A binder for this site on translation initiation factor IF-1 from Silvanigrellales has to cope with a mixed surface, where hydrophobic side chains lie among acidic, basic and amide groups on short strands and loops. The problem is to cover nonpolar surface without stranding a charge or a hydrogen-bonding group. All structures and binding effects here are computational predictions, not measurements.

Target: MAEYENKPKKVKFDEDDKAKKVELEEDDKPKKVELEGIVAEKLPNNLFIVELDNSLKVLAHVSGRMKMNCINILPSDRVKVELNPNDKTKDGRFRAKIVFRSK

Starting nanobody: QVKLQQSGGGLVQPGGSLRLSCAASESLRNINSMGWYRQAPGNQRELVATIFSGGIILYADSVKGRFTISRDNAKNTVYLQMNNLEPGDTAVYYCNLGLRRSGGRIEAYWGQGTQVTVSS

The predicted pose of the binder on its target:
Amino acid sequence: MAEYENKPKKVKFDEDDKAKKVELEEDDKPKKVELEGIVAEKLPNNLFIVELDNSLKVLAHVSGRMKMNCINILPSDRVKVELNPNDKTKDGRFRAKIVFRSK
Amino acid sequence: QVKLQQSGGGLVQPGGSLRLSCAASESLRNINSMGWYRQAPGNQRELVATIFSGGIILYADSVKGRFTISRDNAKNTVYLQMNNLEPGDTAVYYCNLGLRRSGGRIEAYWGQGTQVTVSS
């Protein structure tokens, strides 16, 4: 069976390797950089300074979902952020989005 | 509980190289990140290098170009190749694993630490 045509199965490529293809595509797809930290400071316009567990300080805004749910972020809250590695302030600080507040 | 087994480290002269390894005790789901932090006496623990799911890598500026992080997903192991070591790299190096948990939290696990000493 599979041994009868040693080569074709490896080159099959198409939809018959869905589980394998999905696994490969998941590995290749951009994933979000997620980190946790503590809100250090609330700034105007619903911006926040978050000190991440890796010691980076980031400029964060609240996700649209959290705004829709009326979640109020306060200093000392523990939060999860999505860090945008390609988006920095003029001062070189990463921008991030707060997506979760820990209980 | 997940355990992280670190290996490598030791005493090396300036300009030397070391390779650190860190293996998770079991196959893991929902890995957010694996990487390395370090702490020198009198300092806070700082990022060295971390690989996130999807392959994004963050390095501390102080180690860029000298250190290379890599990961073997099948073995749940992360490696840190440290080249051209300097006395300022002297620290205890800690493996770190971040797992995504229900409720949206990232749960951190830490290895036992290994001493790296760079001395003439």
């Amino acid at each position: 069976m599979a041994e009868y045509e040693n080569k074709p199965k490896k080159v099959k490529f198409d939809e018959d390797d869905k589980a394998k293809k999905v696994e490969l595509e998941e590995d290749d797809k951009p994933k979000k950089v997620e980190l946790e930290g503590i809100v250090a400071e609330k700034l105007p316009n619903n911006l926040f300074i978050v000190e991440l567990d890796n010691s980076l300080k980031v400029l964060a805004h609240v996700s649209g979902r959290m705004k829709m749910n009326c979640i109020n972020i306060l200093p000392s809250d523990r939060v999860k952020v999505e860090l945008n590695p390609n988006d920095k302030t003029k001062d070189g600080r990463f921008r991030a989005k707060i997506v979760f507040r820990s209980k | 509980q997940v355990k992280l087994q670190q290996s490598g480290g030791g005493l090396v002269q300036p300009g030397g190289s070391l390779r650190l390894s860190c293996a998770a005790s079991e196959s893991l789901r929902n890995i957010n990140s694996m990487g390395w932090y370090r702490q020198a006496p009198g300092n806070q623990r700082e990022l060295v290098a971390t690989i996130f799911s999807g392959g994004i890598i963050l390095y501390a500026d102080s180690v860029k170009g000298r250190f290379t992080i890599s990961r073997d997903n099948a073995k749940n192991t992360v490696y840190l190749q440290m080249n051209n070591l300097e006395p300022g790299d002297t620290a205890v190096y800690y493996c770190n694993l971040g797992l995504r948990r229900s409720g949206g939290r990232i749960e951190a696990y830490w290895g036992q630490g290994t001493q790296v000493t760079v001395s003439s």

Numbering runs sequentially along each chain rather than following an antibody scheme. Mutations are always in the binder, and each mutant is made from and compared with the reference, the best design so far.

## Mutant 1: S53G + R100E

S53G + R100E is predicted to diminish binding. In CDR3, Arg100 forms a salt bridge with target Glu34, while Ser53 in CDR2 has no stable contact. The mutant cannot be placed reliably. Setting one carboxylate against another is a plausible cause, though glycine may also loosen CDR2.

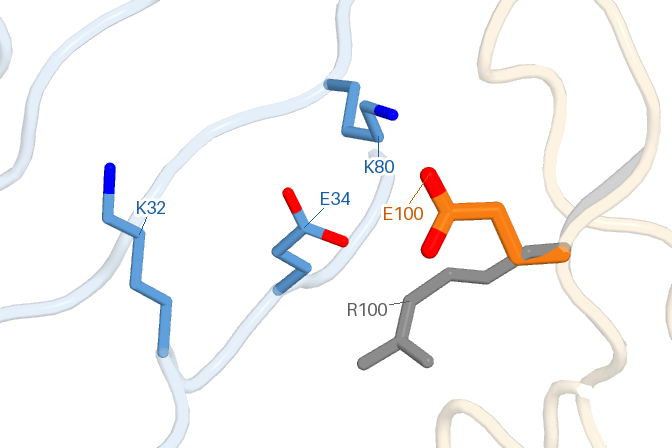
R100E overlaid on the reference pose near target Lys32, Glu34 and Lys80, with the old side chain gray, the new one orange and target residues blue. Only one of the repeated predictions is pictured each time, with dashes for its possible hydrogen bonds; a bond that most other predictions lack is treated as absent in the text.

## Mutant 2: N32I + I106E

This pair is computed to be unfavorable. Asn32 in CDR1 hydrogen-bonds to the backbone of target Glu34, and Ile106 in CDR3 rests against target Glu34, Leu35, Glu36 and Lys80. No dependable pose emerges. Isoleucine cannot make that side-chain hydrogen bond, and Glu106 would meet acidic neighbors, so either could contribute.

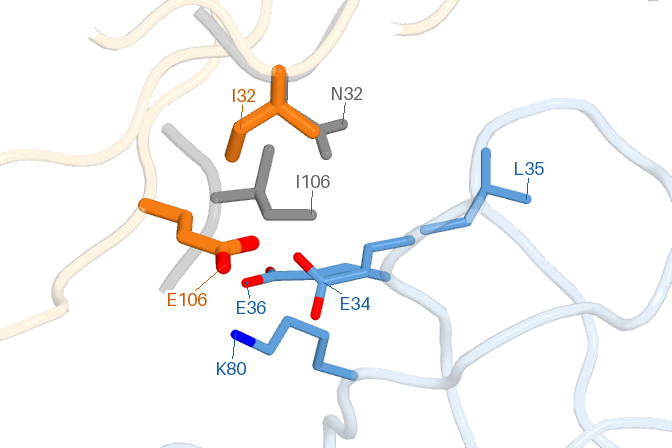
I106E and N32I overlaid on the reference pose, with target Glu34, Leu35, Glu36 and Lys80.

## Mutant 3: I31V + A108L

I31V + A108L is predicted to boost binding. Position 31 in CDR1 makes no lasting contact with either side chain. In CDR3, Leu108 reaches target Asp53 and Asn54, which alanine does not, and the pose shifts. The added contact is the likelier explanation. Both mutations enter the reference.

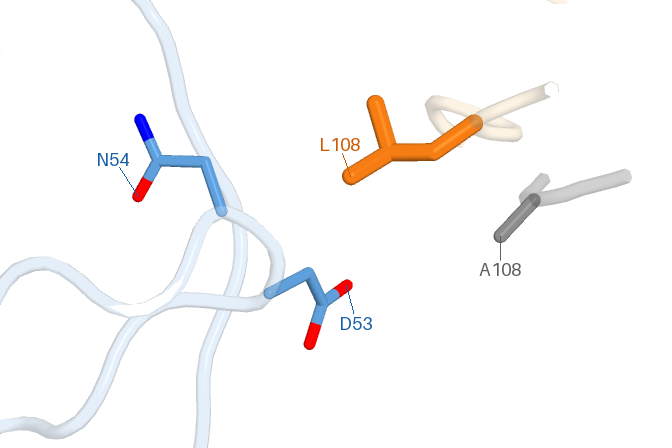
A108L beside target Asp53 and Asn54.

## Mutant 4: L28F + I56D + I106K

The triple is predicted to be severely damaging. Leu28 in CDR1 has no regular partner, Ile106 lies against target Glu34 and Glu36, and Ile56 in CDR2 sits among target Lys31, Lys32, Val33 and Pro85. The mutant's pose is uncertain. I suspect Asp56, since a carboxylate beside valine and proline is costly to desolvate, even with lysines nearby.

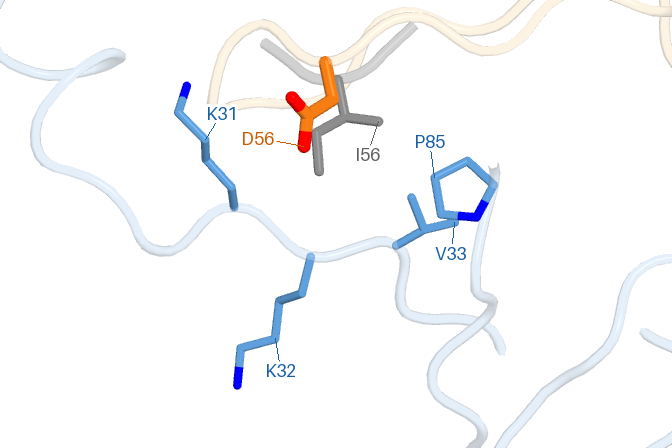
I56D overlaid on the reference pose, with target Lys31, Lys32, Val33 and Pro85.

## Mutant 5: N32I + G98L + S102P

Together these are predicted to boost binding greatly. The nanobody takes a different pose, in which CDR3 Leu98 leans on target Asp53 and Asn54, where glycine had no stable contact. Ile32 gives up the hydrogen bond to target Glu34 and only grazes target Leu35. Position 102 in CDR3 remains without a partner. Leu98 plausibly fills empty space and proline may stiffen the loop, but their shares cannot be separated. All three carry forward.

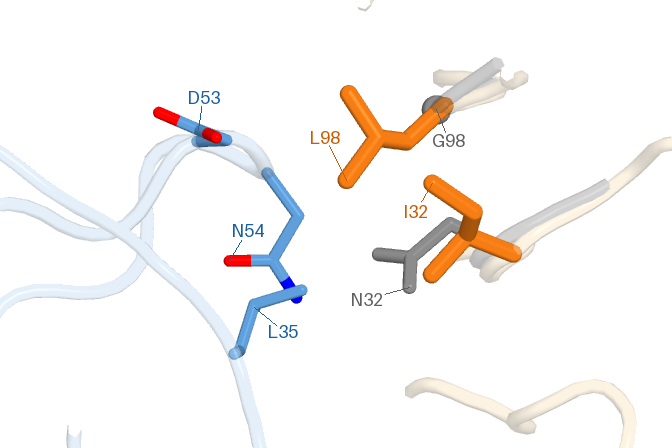
G98L and N32I with target Leu35, Asp53 and Asn54, the old binder superimposed on the new pose.

## Mutant 6: F52I + L98H

F52I + L98H is computed to be highly unfavorable. In the reference, CDR2 Phe52 covers target Val33 and Leu98 meets target Asp53 and Asn54. The mutant finds no convincing placement. Isoleucine lacks the broad aromatic face and histidine is more polar than leucine, so both contacts may suffer.

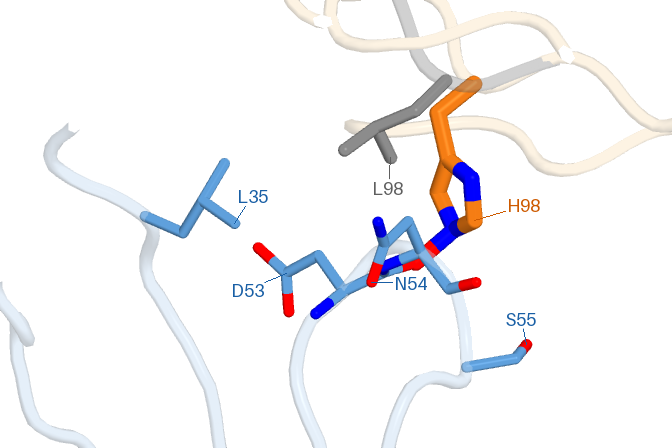
L98H with target Leu35, Asp53, Asn54 and Ser55.

## Mutant 7: I57F + Y59D + L108H

A steep drop in binding is predicted for this combination. In CDR2, position 57 still skims target Pro85, and position 59 keeps its backbone hydrogen bond to target Lys88. His108, however, just brushes target Asp53, whereas leucine rested on target Asn54. Binder Tyr37, Arg45 and Asn96 also lose contacts with target Asn54 and Ser55. Although Phe52 gains target Leu35, the pattern suggests that this edge of the interface loosens.

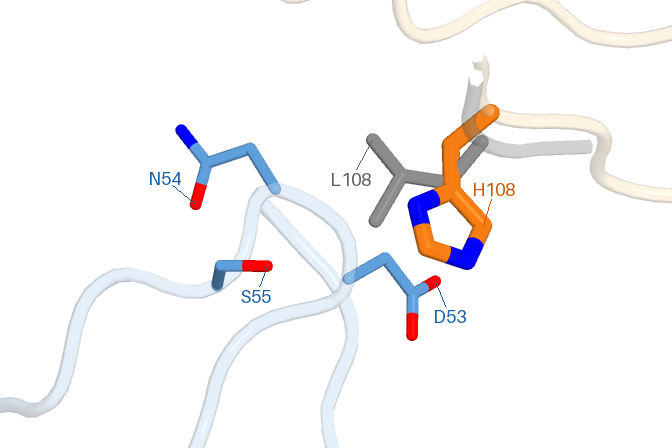
L108H with target Asp53, Asn54 and Ser55.

## Mutant 8: F52Y + L58V + L98E

These mutations are predicted to be very damaging. Leu58 in CDR2 normally nestles against target Leu83, Pro85 and Phe94, and valine has less reach. Tyr52 would add a hydroxyl near target Val33, and Glu98 a negative charge near target Asp53. With no trustworthy pose, all three remain suspects.

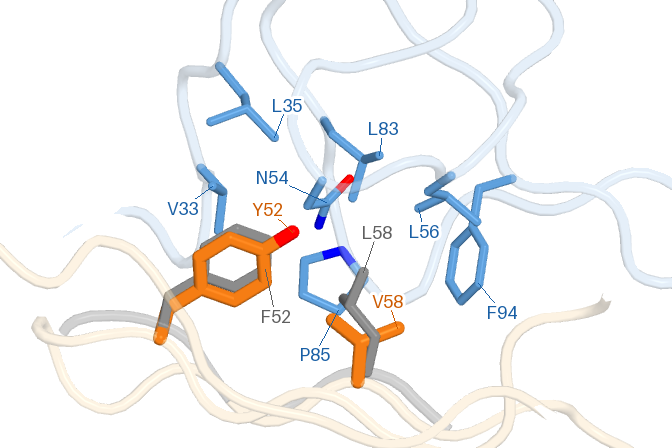
F52Y and L58V overlaid on the reference pose, with target Val33, Leu35, Leu83, Pro85 and Phe94.

## Mutant 9: I56T + I106V + E107P

This set is predicted to be tolerated, with essentially no change. Thr56 loses target Lys31 and Lys32 but keeps target Val33 and Pro85, perhaps because it shares isoleucine's branched shape. Val106 touches target Asp53 as isoleucine does, and CDR3 position 107 stays uninvolved. Binder Tyr37 gains a hydrogen bond to the backbone of target Leu56. The reference stands.

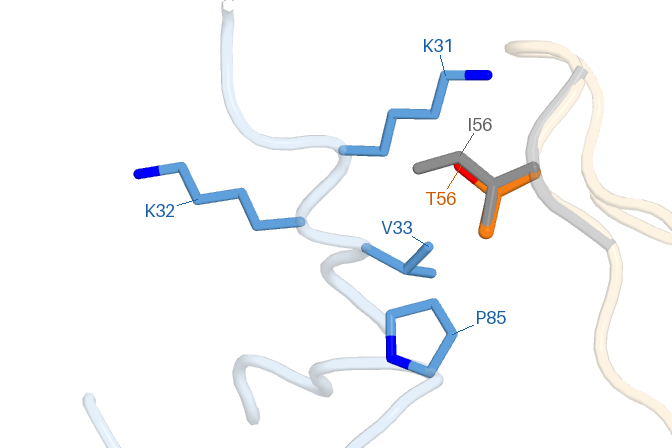
I56T with target Lys31, Lys32, Val33 and Pro85.

## Mutant 10: F52T + L108A

F52T + L108A is predicted to diminish binding sharply. Both mutations shrink contacting side chains, Phe52 at target Val33 and Leu108 at target Asn54, and the pose becomes unreliable. Lost nonpolar coverage is a reasonable inference, consistent with mutant 3.

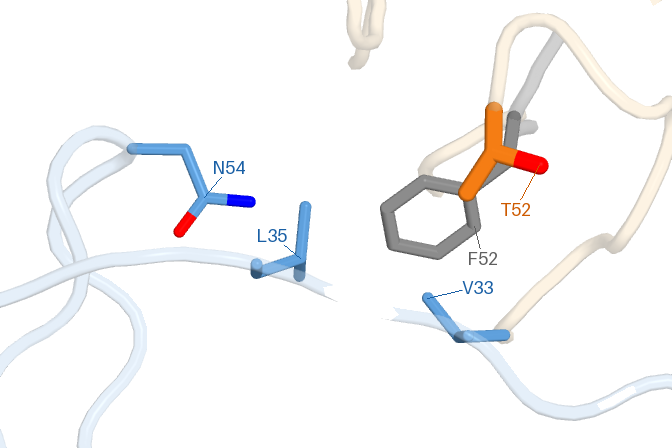
F52T with target Val33, Leu35 and Asn54.

## Mutant 11: N30G + M34R + I106K

The three are computed to be favorable. CDR1 positions 30 and 34 have no persistent target contact before or after. Where Ile106 simply touches target Asp53, Lys106 forms salt bridges with target Glu36 and Asp53, despite the like charge of nearby target Arg78. Binder Tyr37 gains the backbone hydrogen bond to target Leu56, while Arg45 loses its bond to target Ser55.

Charge pairing probably drives the gain. I106K also appears in mutant 4, but with different companions and an earlier pose. This mutant becomes the reference.

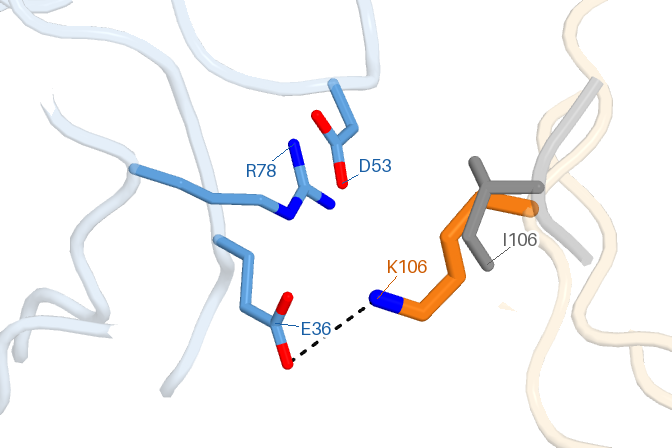
I106K with target Glu36, Asp53 and Arg78.

## Mutant 12: G30N + I56T + E107P

The computed effect here is about neutral. Positions 30 and 107 remain out of steady contact. Thr56 again holds target Val33 and Pro85, giving up target Tyr4, Lys31 and Lys32, which suggests those outer contacts are dispensable. The reference is kept.

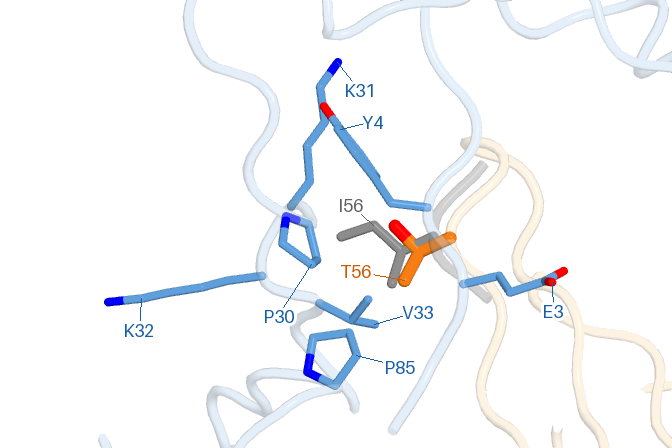
I56T with target Tyr4, Lys31, Lys32, Val33 and Pro85.

## Mutant 13: G55D + I56L

G55D + I56L is predicted to be damaging. In CDR2, Gly55 makes a main-chain hydrogen bond with the backbone of target Glu5, which Asp55 loses as the pose shifts. Leu56 keeps most of isoleucine's neighbors but not target Tyr4. Aspartate may be repelled by Glu5 or disfavor a backbone shape that glycine allows.

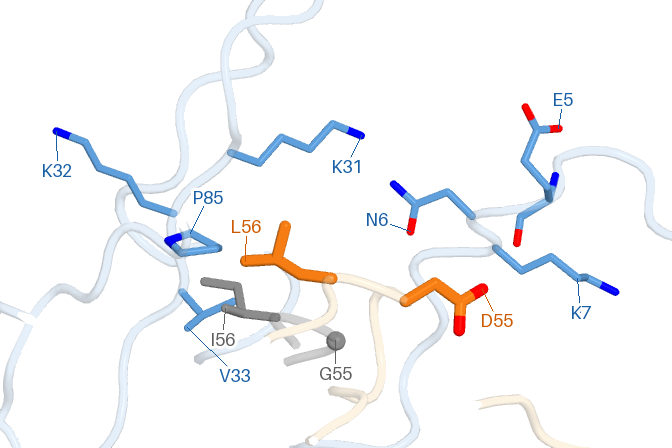
I56L and G55D with target Glu5, Lys31, Lys32, Val33 and Pro85.

## Mutant 14: L28I + L98N + K106V

This combination is computed to be strongly unfavorable. Leu28 has no stable contact to lose, but Val106 cannot form salt bridges with target Glu36 and Asp53, and Asn98 replaces the leucine against target Asp53 and Asn54. The pose is unresolved. Since Val106 is tolerated in mutant 9, Asn98 likely accounts for part of so large a loss.

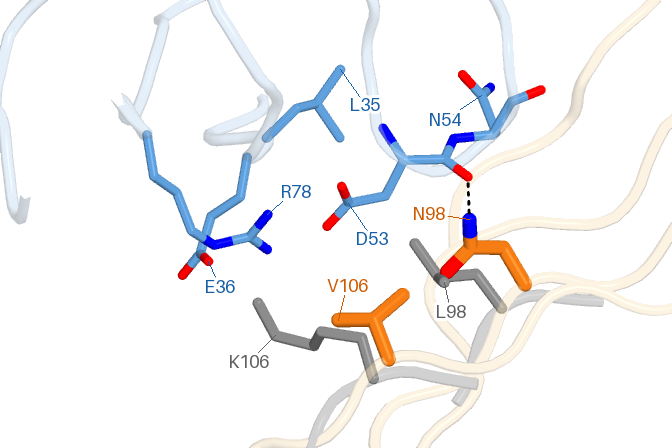
L98N and K106V with target Glu36, Asp53, Asn54 and Arg78.

## Mutant 15: G55R + L98Q + L108T

Binding is predicted to diminish greatly with this trio. Both leucines bordering target Asn54 become polar, and a bulky arginine replaces the glycine bonded to the backbone of target Glu5. No pose is well supported. The target's loop may prefer nonpolar cover despite its own polarity, though Arg55 confounds that reading.

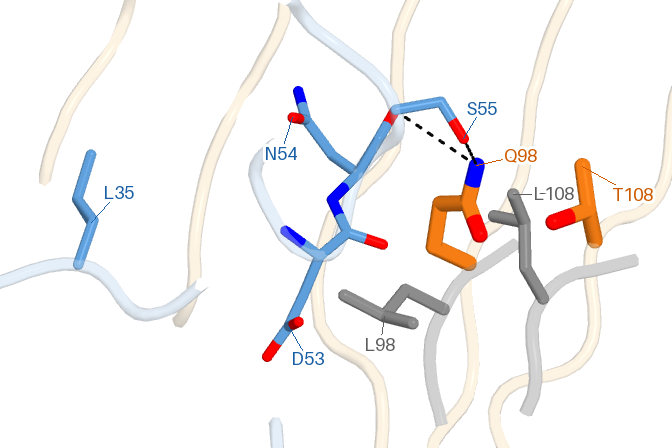
L98Q and L108T with target Leu35, Asp53, Asn54 and Ser55.

## Mutant 16: I57L + L58I + Y59Q

I57L + L58I + Y59Q is computed to be unfavorable. Ile57 bonds backbone to backbone with target Glu3 and lies along target Glu3 and Glu5, whereas Leu57 merely grazes target Pro85. Gln59 keeps the backbone bond to target Lys88 but loses tyrosine's contact with Glu3. Ile58 retains target Leu83, Pro85 and Phe94. The pose shifts, and a weaker hold on the target's N-terminal segment seems the likely cost.

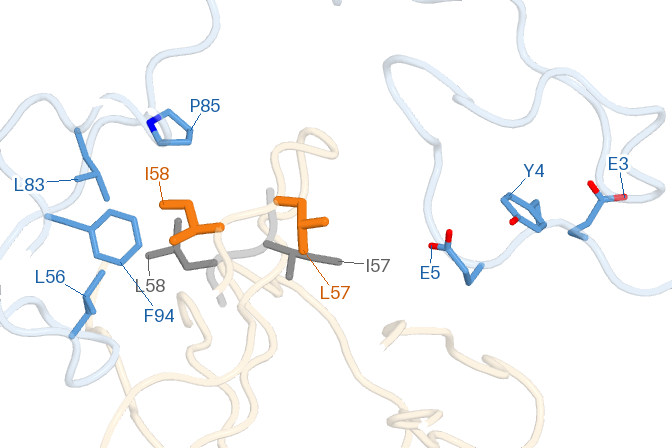
L58I and I57L with target Glu3, Glu5, Leu83, Pro85 and Phe94.

## What this target wants

The best design is mutant 11, predicted to bind far better than the start, with a confidently modelled interface. It carries N30G + I31V + N32I + M34R + G98L + S102P + I106K + A108L.

Final nanobody: QVKLQQSGGGLVQPGGSLRLSCAASESLRGVISRGWYRQAPGNQRELVATIFSGGIILYADSVKGRFTISRDNAKNTVYLQMNNLEPGDTAVYYCNLLLRRPGGRKELYWGQGTQVTVSS

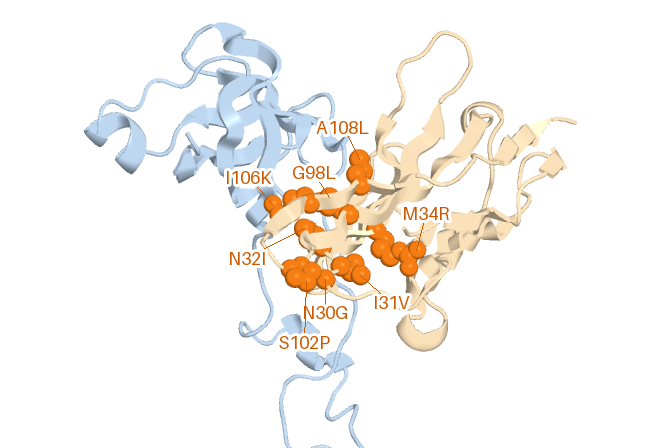
The final complex, with the target pale blue, the binder pale orange and side chains that differ from the start as orange spheres.

The predictions favor a largely hydrophobic CDR2: Phe52 on target Val33, Leu58 against target Leu83, Pro85 and Phe94, and isoleucine or threonine at 56. Binder Gly55, Ile57 and Tyr59 hold the target's N-terminal segment. In CDR3, they favor leucines at 98 and 108 over the target's Asp53 and Asn54 loop, and lysine at 106 between target Glu36 and Asp53. In the framework, Tyr37 hydrogen-bonds to the target backbone, while Asp61 and Arg71 pair with target Lys88 and Glu5.

The changes to avoid are polar residues at binder positions 98 and 108, replacement of Phe52 or Gly55, and carboxylates placed against nonpolar or acidic target surface. Every mutant combines several mutations, so these preferences are inferred from recurring patterns.